Stepwise mutation of an antibody Fv against a Deinococci response regulator

Target, a response regulator transcription factor from Deinococci (possibly a single domain of it): MAKKILIADDHALFRIGIRYALNAKKFNVVAEAATGYEAINLALLEQPDLAILDIKMPELDGIAACKEILKYSPNTLIIMLTTFEEPAILLAAKKAGAKACLSKETEIDVLVKKLEDILKYPNYSWFPNIEVPELTNRESQVLKLLVDGLSNKEIAKELSLSPETVKDYLQNIYQKLGVSDRHAASKKSRELGLLMFA

Starting Fv: VH: EVQLVESGGSVVQPGRALRLSCAASGITFKGDLFYWVRQAPGKGLEWLGVILGDSDLKYYADSVKGRFTISRDNSKNTLYLQMNSLRIEDTAVYYCAKEEFEPGLSRQKTFVWGQGTTVTVSS VL: QSVLTQPRSVSGSPGQSVTISCTGTSSNDISRPYVSWYQQHPGKAPKFMIYDDSKRPSGVPDRFSGSKSGNTASLIISGLQAEDEADYYCSSHPTSTPRVFGGGTQLTVL

The two are predicted to dock like this:
């Protein structure tokens, strides 16, 4: 029987093109979503075998959608199809439960082969080795506010911490990122993709 | 078919709290999208927030973030809007709305509005 | 917040066609996300008229149509009738912001 596919992407022409190409290869695209919320809703309704999600979508991103889809449709195998290749973004997708992440520039024959491989080996992860400094939740909050331009005092006020505690978090962040100041930390976090959805 | 009925609108003083209800009928929901929308007198429509029916995922407009909370009771098919620290500018008709997707490829959907309930914040 | 720009008012005579525009900004680009349209008569709840840029829900007359070109969506009402006199709102969910309404357009049937 043809495997059921959900496609989620806010580019209508891209979605339609992928649907046409996959249906020509004997897959059964059963639903199309334009937002992360729509993707979750349609996955609940259709219980697809595969979901192909873009990461950046309106209202709710594809990584958040991936986590929620797996709560309501736990047998759905999820592939990110996206323009983003930054290491932290790939790691977040992997941790959310996606099986692979492919470029939107991927040729249809390569995409079809990957989908077939994922269906054949559903317990296998197709992510490359990913090297990203591991920040704690609190360190990520501090880094976000630093990148937004807040001073240590402003960060302390925002997070209900002392300025000395914020300074300690920043030193740990600098050490983990391999940098020495806040400008370099901001630049490095962008290169790694650490705060793309913030 | 699907009907939404808001209730709980009243006249309240600034700084007080009020809870609105939205009773849904004609549905057996999980996974649907529910919205709160308001319209101040003589003004346009404003999206206030969204909840995914069976999920705790919620988003709020900046104008109400931190003051308003959307919640639900699925056993009663009822949505709630808890409004705290009410201000004069919160005076409006409050609507609930529901986005419902039909199964299939066409992306066919409906969007259903309640009748609205009026909240007046004045001293 | 003027996030989607609509004309304040438009008018037309019965039987004519009118077009209501809805234009995004650089920060609220609507060229990619879908646009929907709502009709609201005085004292009434809004009514869902157009979704996904150009689709009509069941029960909406085919004289209502929608289109989008670049960053501008349009609601076209042909064969204008007296009952079409109402306020019209566009709505979209730009990738940089949550779902928003346009400012609304008052349609007068002369």
């Amino acid at each position: 029987m043809a495997k059921k596919i959900l496609i989620a992407d806010d580019h209508a022409l891209f979605r339609i093109g992928i649907r046409y190409a996959l249906n020509a290869k004997k897959f059964n695209v059963v639903a199309e979503a334009a937002t992360g919320y729509e993707a979750i809703n349609l996955a609940l309704l259709e219980q697809p075998d595969l979901a192909i999600l873009d990461i950046k979508m309106p209202e709710l991103d594809g990584i958040a959608a991936c986590k929620e889809i797996l709560k309501y449709s736990p047998n759905t195998l999820i592939i990110m199809l996206t323009t983003f290749e930054e290491p932290a973004i790939l790691l977040a997708a992997k941790k959310a439960g996606a099986k692979a992440c492919l470029s939107k520039e991927t040729e249809i024959d390569v995409l079809v082969k990957k989908l077939e491989d994922i269906l054949k080996y559903p317990n296998y992860s197709w992510f490359p080795n990913i090297e990203v400094p591991e920040l704690t939740n609190r360190e990520s909050q501090v880094l976000k506010l630093l990148v937004d331009g807040l001073s240590n005092k402003e960060i302390a006020k925002e997070l209900s911490l002392s300025p000395e505690t914020v300074k300690d978090y920043l030193q740990n962040i600098y050490q983990k990122l391999g940098v020495s100041d806040r400008h370099a930390a901001s630049k490095k976090s962008r290169e790694l993709g650490l705060l793309m959805f913030a | 078919e699907v009907q939404l009925v808001e209730s709980g609108g009243s006249v309240v003083q600034p700084g007080r709290a009020l809870r609105l209800s939205c009773a849904a009928s004609g549905i057996t929901f999980k996974g649907d999208l529910f919205y709160w929308v308001r319209q101040a007198p003589g003004k346009g429509l404003e999206w206030l927030g969204v909840i995914l029916g069976d999920s705790d995922l919620k988003y709020y407009a900046d104008s109400v973030k931190g003051r308003f909370t959307i919640s639900r009771d699925n056993s009663k098919n009822t949505l709630y809007l808890q409004m705290n620290s009410l201000r004069i500018e919160d005076t409006a008709v409050y609507y609930c709305a529901k986005e419902e997707f039909e199964p299939g490829l066409s992306r066919q959907k409906t969007f259903v509005w309640g009748q609205g309930t009026t909240v007046t914040v004045s001293s | 917040q003027s996030v989607l720009t609509q004309p304040r008012s438009v008018s037309g005579s019965p039987g004519q066609s009118v077009t209501i525009s809805c234009t995004g900004t650089s920060s609220n680009d609507i060229s990619r996300p879908y646009v929907s349209w709502y009709q609201q008569h005085p004292g009434k709840a809004p009514k869902f008229m157009i979704y996904d840029d150009s689709k009509r829900p069941s029960g909406v007359p085919d004289r209502f149509s929608g289109s989008k070109s670049g960053n501008t969506a349009s609601l076209i009402i042909s064969g204008l009738q007296a009952e079409d006199e109402a306020d019209y709102y566009c709505s979209s969910h730009p990738t940089s912001t949550p779902r928003v309404f346009g400012g609304g357009t008052q349609l007068t049937v002369l």

Antibody residues are marked HC (heavy chain) or LC (light chain) and numbered sequentially along each chain; unmarked residues belong to the target. All structures and changes in binding are computed, and none is measured.

The site combines helical residues, including R15, Y37, E38, I40, N41, L42 and E68, with a strand at A31 to A33 and loop residues such as D10, H11 and E59. Initially, CDR-H1 and CDR-H2 gather around Y37, CDR-H3 spans the surface from V29 to E46, and the light chain meets D10 to R15 and E59. Each step mutates the current lead, the best design so far, and is compared with it.

Step 1. HC L57M alters a CDR-H2 leucine resting against Y37, L60 and E68, and LC R32L replaces a CDR-L1 arginine that salt-bridges D10 and hydrogen-bonds to H11. As a result, predicted affinity falls sharply, and the variant cannot be placed reliably. Leucine can supply neither polar bond, a plausible cause, although the methionine may contribute.

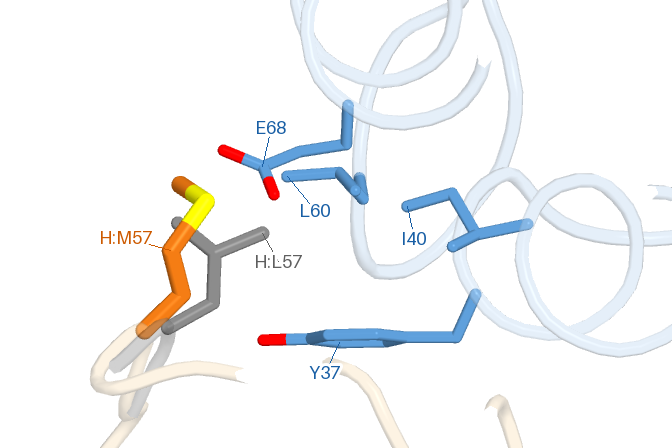
HC L57M, overlaid on the earlier pose near Y37, L60 and E68, with the old side chain gray, the new one orange and target residues blue. Each close-up shows one of several predicted models, with close polar atoms joined by dashes; the description keeps to bonds found in a majority of the models.

Step 2. HC D54G changes a CDR-H2 residue whose backbone hydrogen-bonds to Y72, and HC Q108K a CDR-H3 residue with no stable contact. The model suggests that affinity is higher than before. The backbone bond survives, HC L52 gains contact with E68, and HC K108 finds no steady partner. Both mutations make the binder less negative, which may suit this acidic site. The variant becomes the current lead.

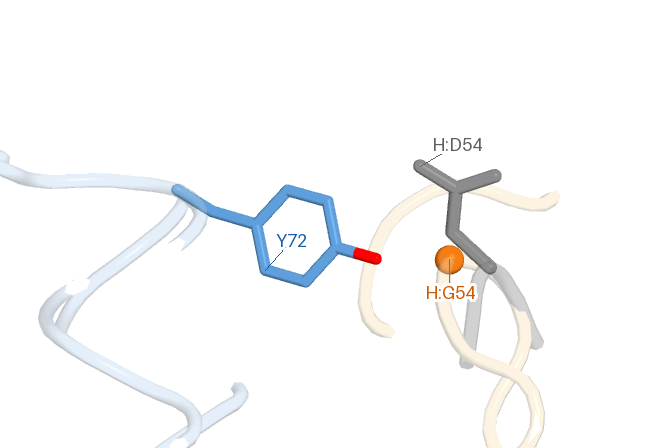
HC D54G beside Y72.

Step 3. HC R107K alters the CDR-H3 arginine that pairs with E38 close to R15. It comes with LC R32Q, at the D10 salt bridge, and LC Y34R, at a tyrosine lying against A34. The model indicates a much weaker interface and gives no dependable pose. Glutamine forfeits the charge pairing with D10, and the new arginine may be repelled by R15. The current lead stands.

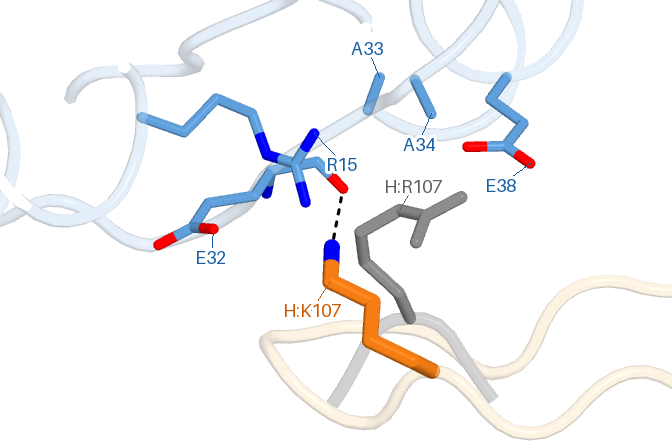
HC R107K with R15, E32 and E38.

Step 4. In CDR-H3, HC F101W enlarges a ring lying on E38, N41 and L42, while HC L105N replaces a leucine covering R19 and V29 to A31. Relative to the current lead, predicted binding deteriorates greatly. The pose shifts: tryptophan sits on L42 and L45, asparagine has no stable contact, and the HC R107–E38 and HC G104–E46 bonds disappear. Extra bulk, lost hydrophobic contact or both probably displace the loop.

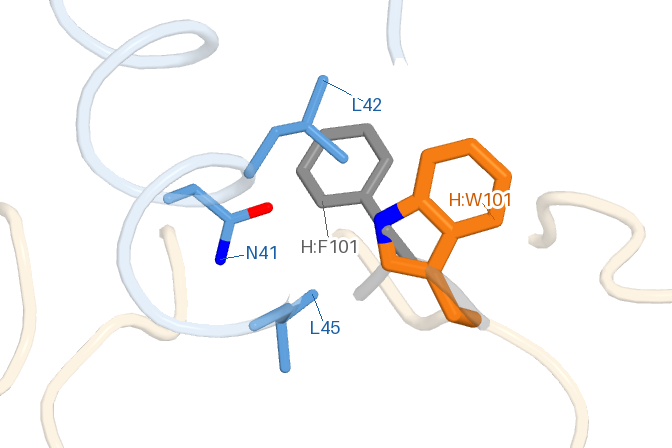
HC F101W near N41, L42 and L45, with the old binder overlaid on the new pose.

Step 5. HC L33M changes a CDR-H1 contact with Y37, and HC R107A truncates the partner of E38. This variant is predicted to be a far weaker binder than the current lead, and its position on the target is uncertain. Alanine cannot form the salt bridge, a likely cost that cannot be separated from the effect of methionine.

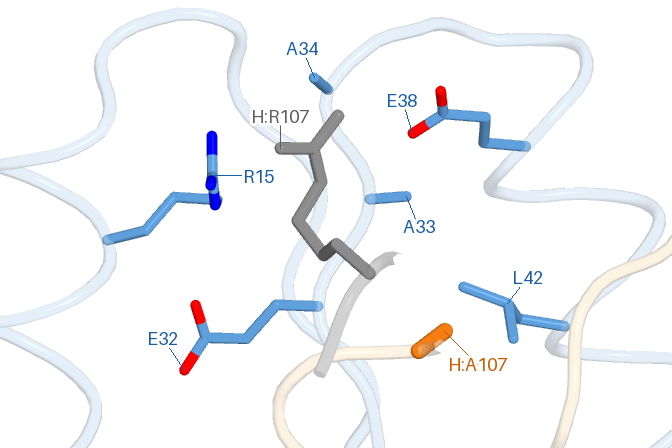
HC R107A with R15, E32 and E38.

Step 6. In CDR-H2, HC S55F replaces a serine hydrogen-bonded to E68, and HC L57G removes the side chain touching Y37 and L60. The computed result points to a large loss of affinity, and no trustworthy pose emerges. Phenylalanine lacks the hydroxyl, while glycine presumably leaves a gap and loosens the loop.

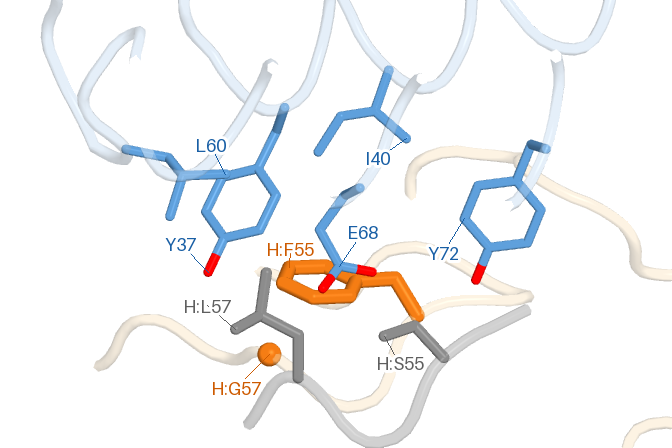
HC S55F and HC L57G near Y37, L60, E68 and Y72.

Step 7. HC L52N makes a contact with I40 and E68 polar, HC P103S replaces a proline grazing L45 and E46, and HC R107K again alters the partner of E38. With these mutations, predicted affinity drops steeply and the binding mode is unresolved. Asparagine is a poor match for I40, serine may relax CDR-H3, and lysine may not reproduce the reach of arginine.

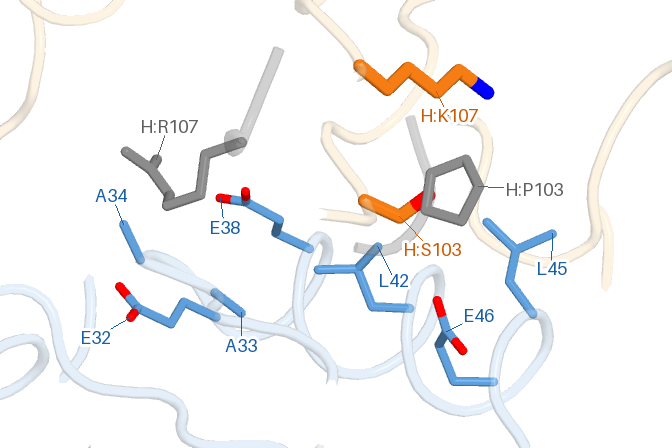
HC R107K and HC P103S, overlaid on the earlier pose near E38, L45 and E46.

Step 8. HC G104A adds a methyl group where the CDR-H3 backbone bonds to E46, and LC R32I replaces the partner of D10. The model suggests that affinity ends up far lower, with no reliable placement. Isoleucine cannot pair with D10, and alanine may restrict a backbone shape that glycine allows.

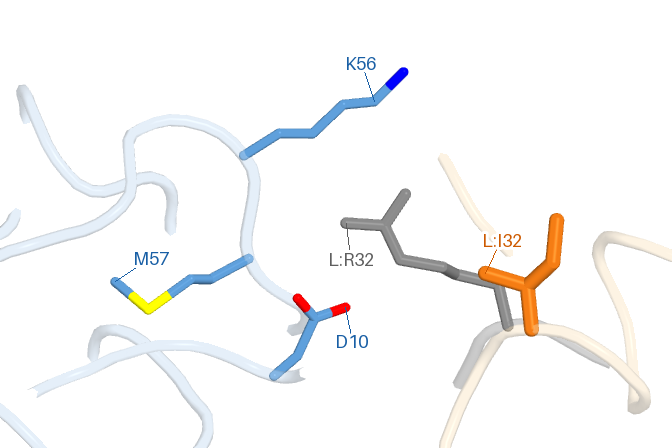
LC R32I, overlaid on the earlier pose near D10, K56 and M57.

Step 9. HC L57V shortens the contact with Y37 and L60, HC R107S replaces the partner of E38, and LC R99K alters the CDR-L3 salt bridge to E59. According to the model, the interface weakens greatly and the pose is uncertain. All the new side chains are shorter, so lost reach may add to the lost charge opposite E38.

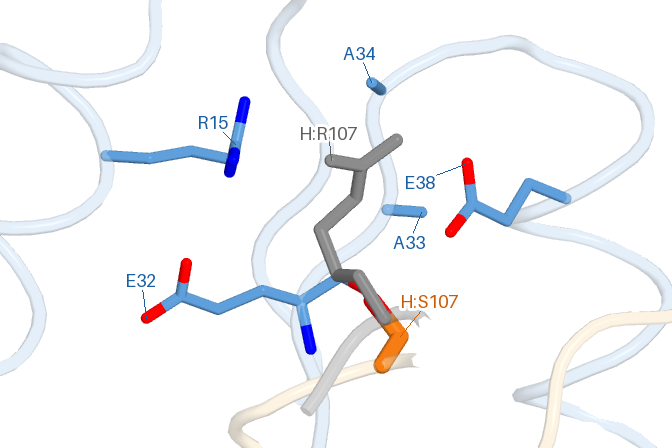
HC R107S, overlaid on the earlier pose near R15, E32 and E38.

Step 10. HC Y35D replaces a CDR-H1 tyrosine at the edge of E59, and HC Y59F removes the hydroxyl from a CDR-H2 tyrosine that brushes Y37. Against the current lead, computed binding worsens markedly. Phenylalanine settles on Y37 and HC S55 touches Y72, but HC S55 and HC L52 lose their interactions with E68. The aspartate has no stable contact and may be unfavorable so near E59.

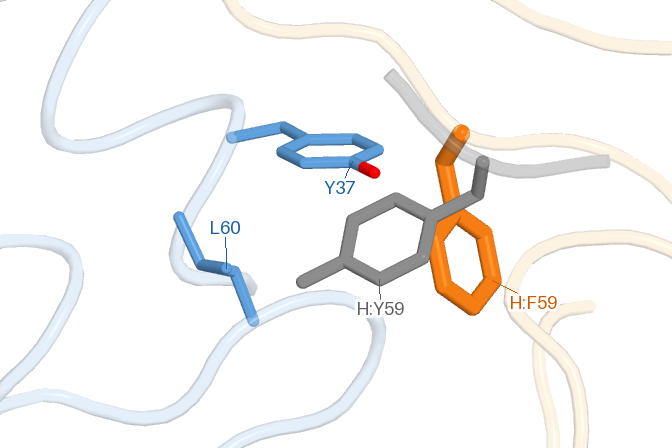
HC Y59F with Y37 and L60.

Step 11. HC E99Q neutralizes a CDR-H3 glutamate that has no steady contact, and LC H93Y enlarges a CDR-L3 ring touching E59. The variant is predicted to bind more strongly and becomes the current lead. Tyrosine covers T35, P58 and E59, HC K109 salt-bridges E38 and HC S55 rests against E68, although HC L57 leaves Y37 and L60 and HC L52 leaves E68. The broader ring may help, as may removing an acid that lay near E38 in the starting design.

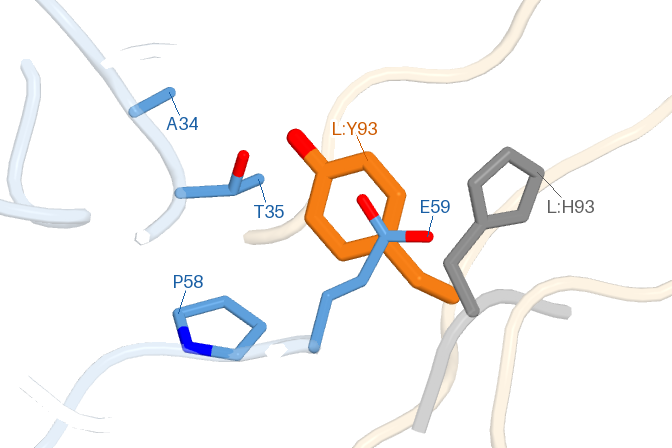
LC H93Y with T35, P58 and E59.

Step 12. HC V50W puts a large ring in place of a CDR-H2 valine against Y37, and LC R99N replaces the arginine paired with E59. The likely outcome, as modelled, is a large loss of affinity, with no credible pose. Tryptophan may crowd Y37, and asparagine is short and uncharged.

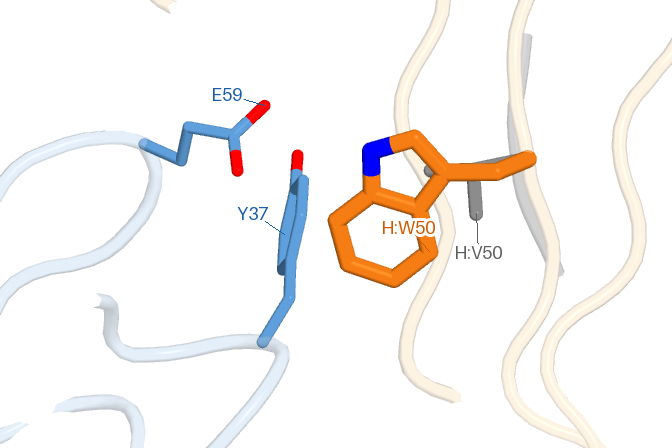
HC V50W, overlaid on the earlier pose near Y37 and E59.

Step 13. HC G31R adds a side chain where CDR-H1 skims N41 and L44, and LC Y34L replaces the tyrosine that hydrogen-bonds to R15 and touches A34. In consequence, predicted affinity decreases greatly. The arginine touches L44 and bonds to N41 through its backbone, and CDR-H2 gains contact with Y37. Leucine keeps A34 but loses R15, and the HC G104–E46 bond also goes. These lost bonds may outweigh the new contacts.

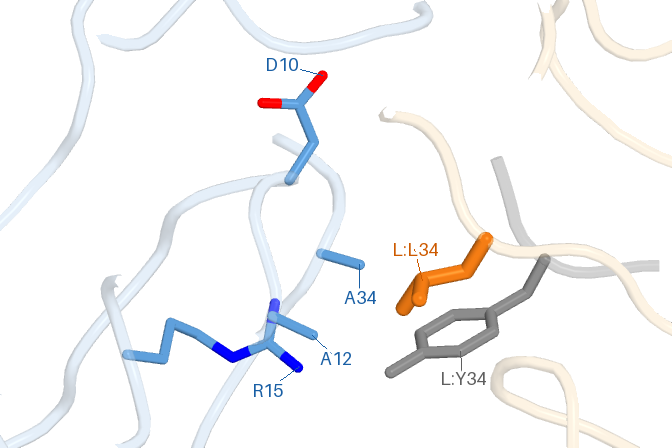
LC Y34L with R15 and A34.

Step 14. HC S55D replaces the serine touching E68 and Y72, and HC R107E reverses the charge of a residue bonded to E38 and the E32 backbone. The model suggests much lower affinity and cannot settle on a pose. Each mutation sets a carboxylate against a target glutamate, so repulsion is a likely reason.

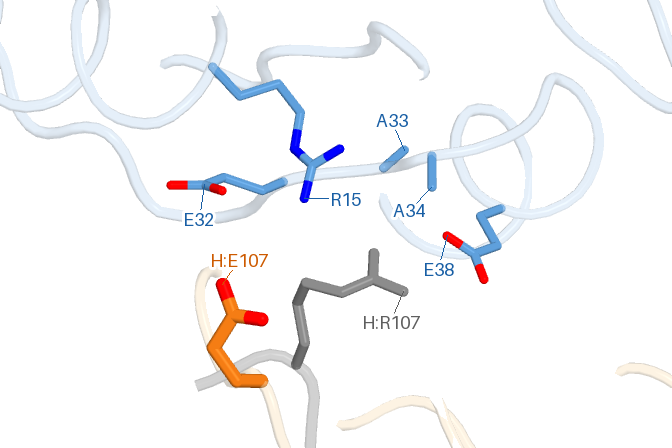
HC R107E, overlaid on the earlier pose near R15, E32 and E38.

Step 15. HC L57I reshapes a leucine now touching E68, HC Y59D replaces a tyrosine lying on Y37 and L60, and HC E102I changes a CDR-H3 residue without stable contacts. The model indicates a stronger interface, and the variant becomes the current lead. Isoleucine at HC 57 reaches Y37 as well as E68, the aspartate only grazes Y37, and HC I102 has no steady partner. A better fit at HC 57 may contribute, but the contacts do not fully explain the gain.

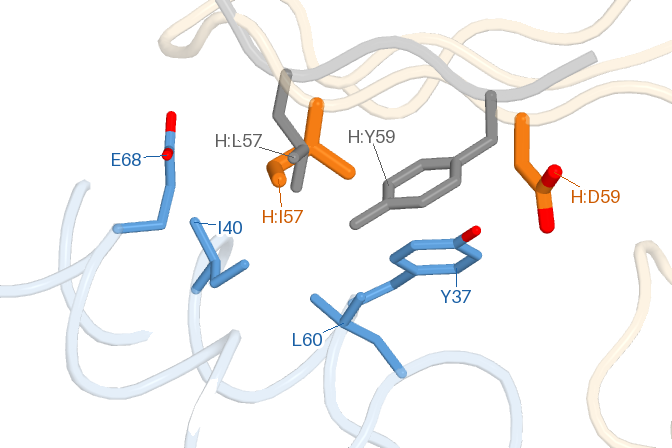
HC L57I and HC Y59D near Y37, L60 and E68.

Step 16. LC R32T replaces the arginine engaging D10 and H11, and LC R99K alters the one paired with E59. Compared with the current lead, predicted binding deteriorates severely. Threonine makes only marginal contact with D10, as does lysine with E59, and both salt bridges are gone. Positive charge alone appears insufficient at LC 99.

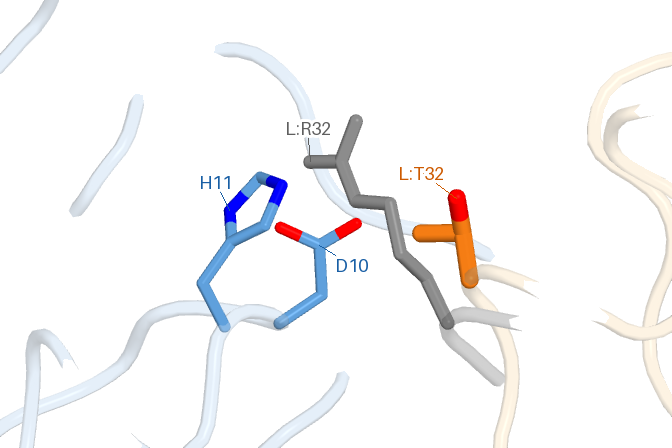
LC R32T with D10 and H11.

Step 17. HC D59F and HC Q99R change residues at the margins of Y37 and E38, respectively, and LC R99N again replaces the partner of E59. The variant is predicted to be a much weaker binder, with no dependable pose. Loss of the E59 salt bridge is a plausible cause, though the added heavy-chain bulk may also matter.

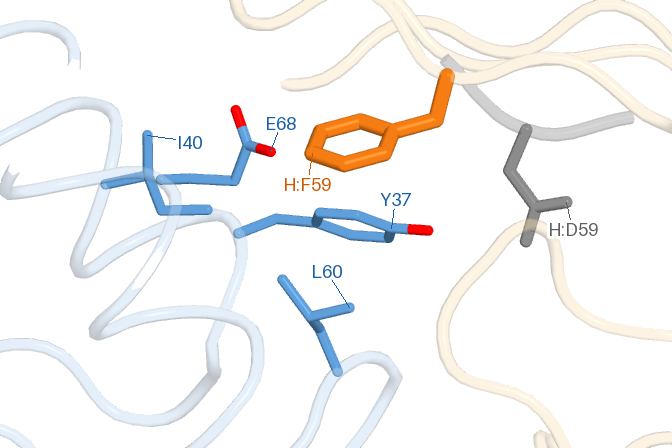
HC D59F near Y37, I40, L60 and E68.

The best design overall comes from step 15 and carries HC D54G, L57I, Y59D, E99Q, E102I and Q108K, together with LC H93Y. Its modelled interface is confident, and its predicted binding is far better than that of the starting Fv.

Final Fv: VH: EVQLVESGGSVVQPGRALRLSCAASGITFKGDLFYWVRQAPGKGLEWLGVILGGSDIKDYADSVKGRFTISRDNSKNTLYLQMNSLRIEDTAVYYCAKQEFIPGLSRKKTFVWGQGTTVTVSS VL: QSVLTQPRSVSGSPGQSVTISCTGTSSNDISRPYVSWYQQHPGKAPKFMIYDDSKRPSGVPDRFSGSKSGNTASLIISGLQAEDEADYYCSSYPTSTPRVFGGGTQLTVL

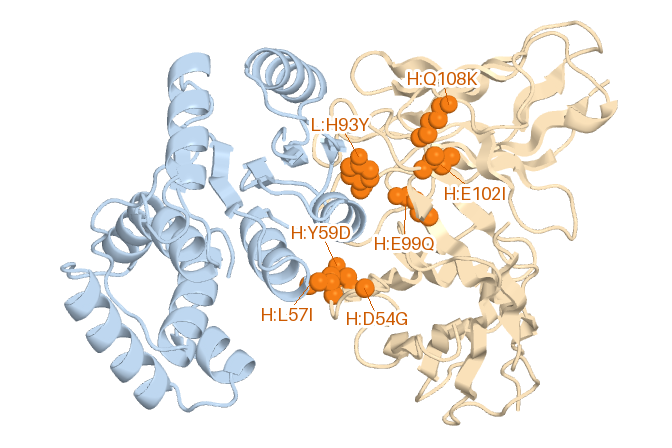
The final complex, with the target pale blue, the binder pale orange and side chains that differ from the start as orange spheres.

The predictions favor a binder that answers this target's acidic residues with arginine: HC R107 at E38, supported by HC K109, LC R32 at D10, and LC R99 at E59. Every variant replacing one of these arginines fares far worse, even with lysine. Mutations are never made singly, however, so all individual assignments are inferences.

Around these charges, the predictions favor medium-sized aliphatic side chains at HC 33, 50, 52 and 57 for Y37 and I40, phenylalanine at HC 101 for N41 and L42, and leucine at HC 105 for the V29 to A31 patch. A small hydroxyl at HC 55 suits E68, and tyrosines at LC 34 and LC 93 suit R15 and the T35, P58 and E59 surface. The improved variants each shed an acid with no steady side-chain contact, although HC D59 shows that a peripheral acid can be accommodated. The predictions argue against carboxylates facing E38 or E68, tryptophan at HC 50 or 101, and short or polar replacements for the hydrophobic contacts.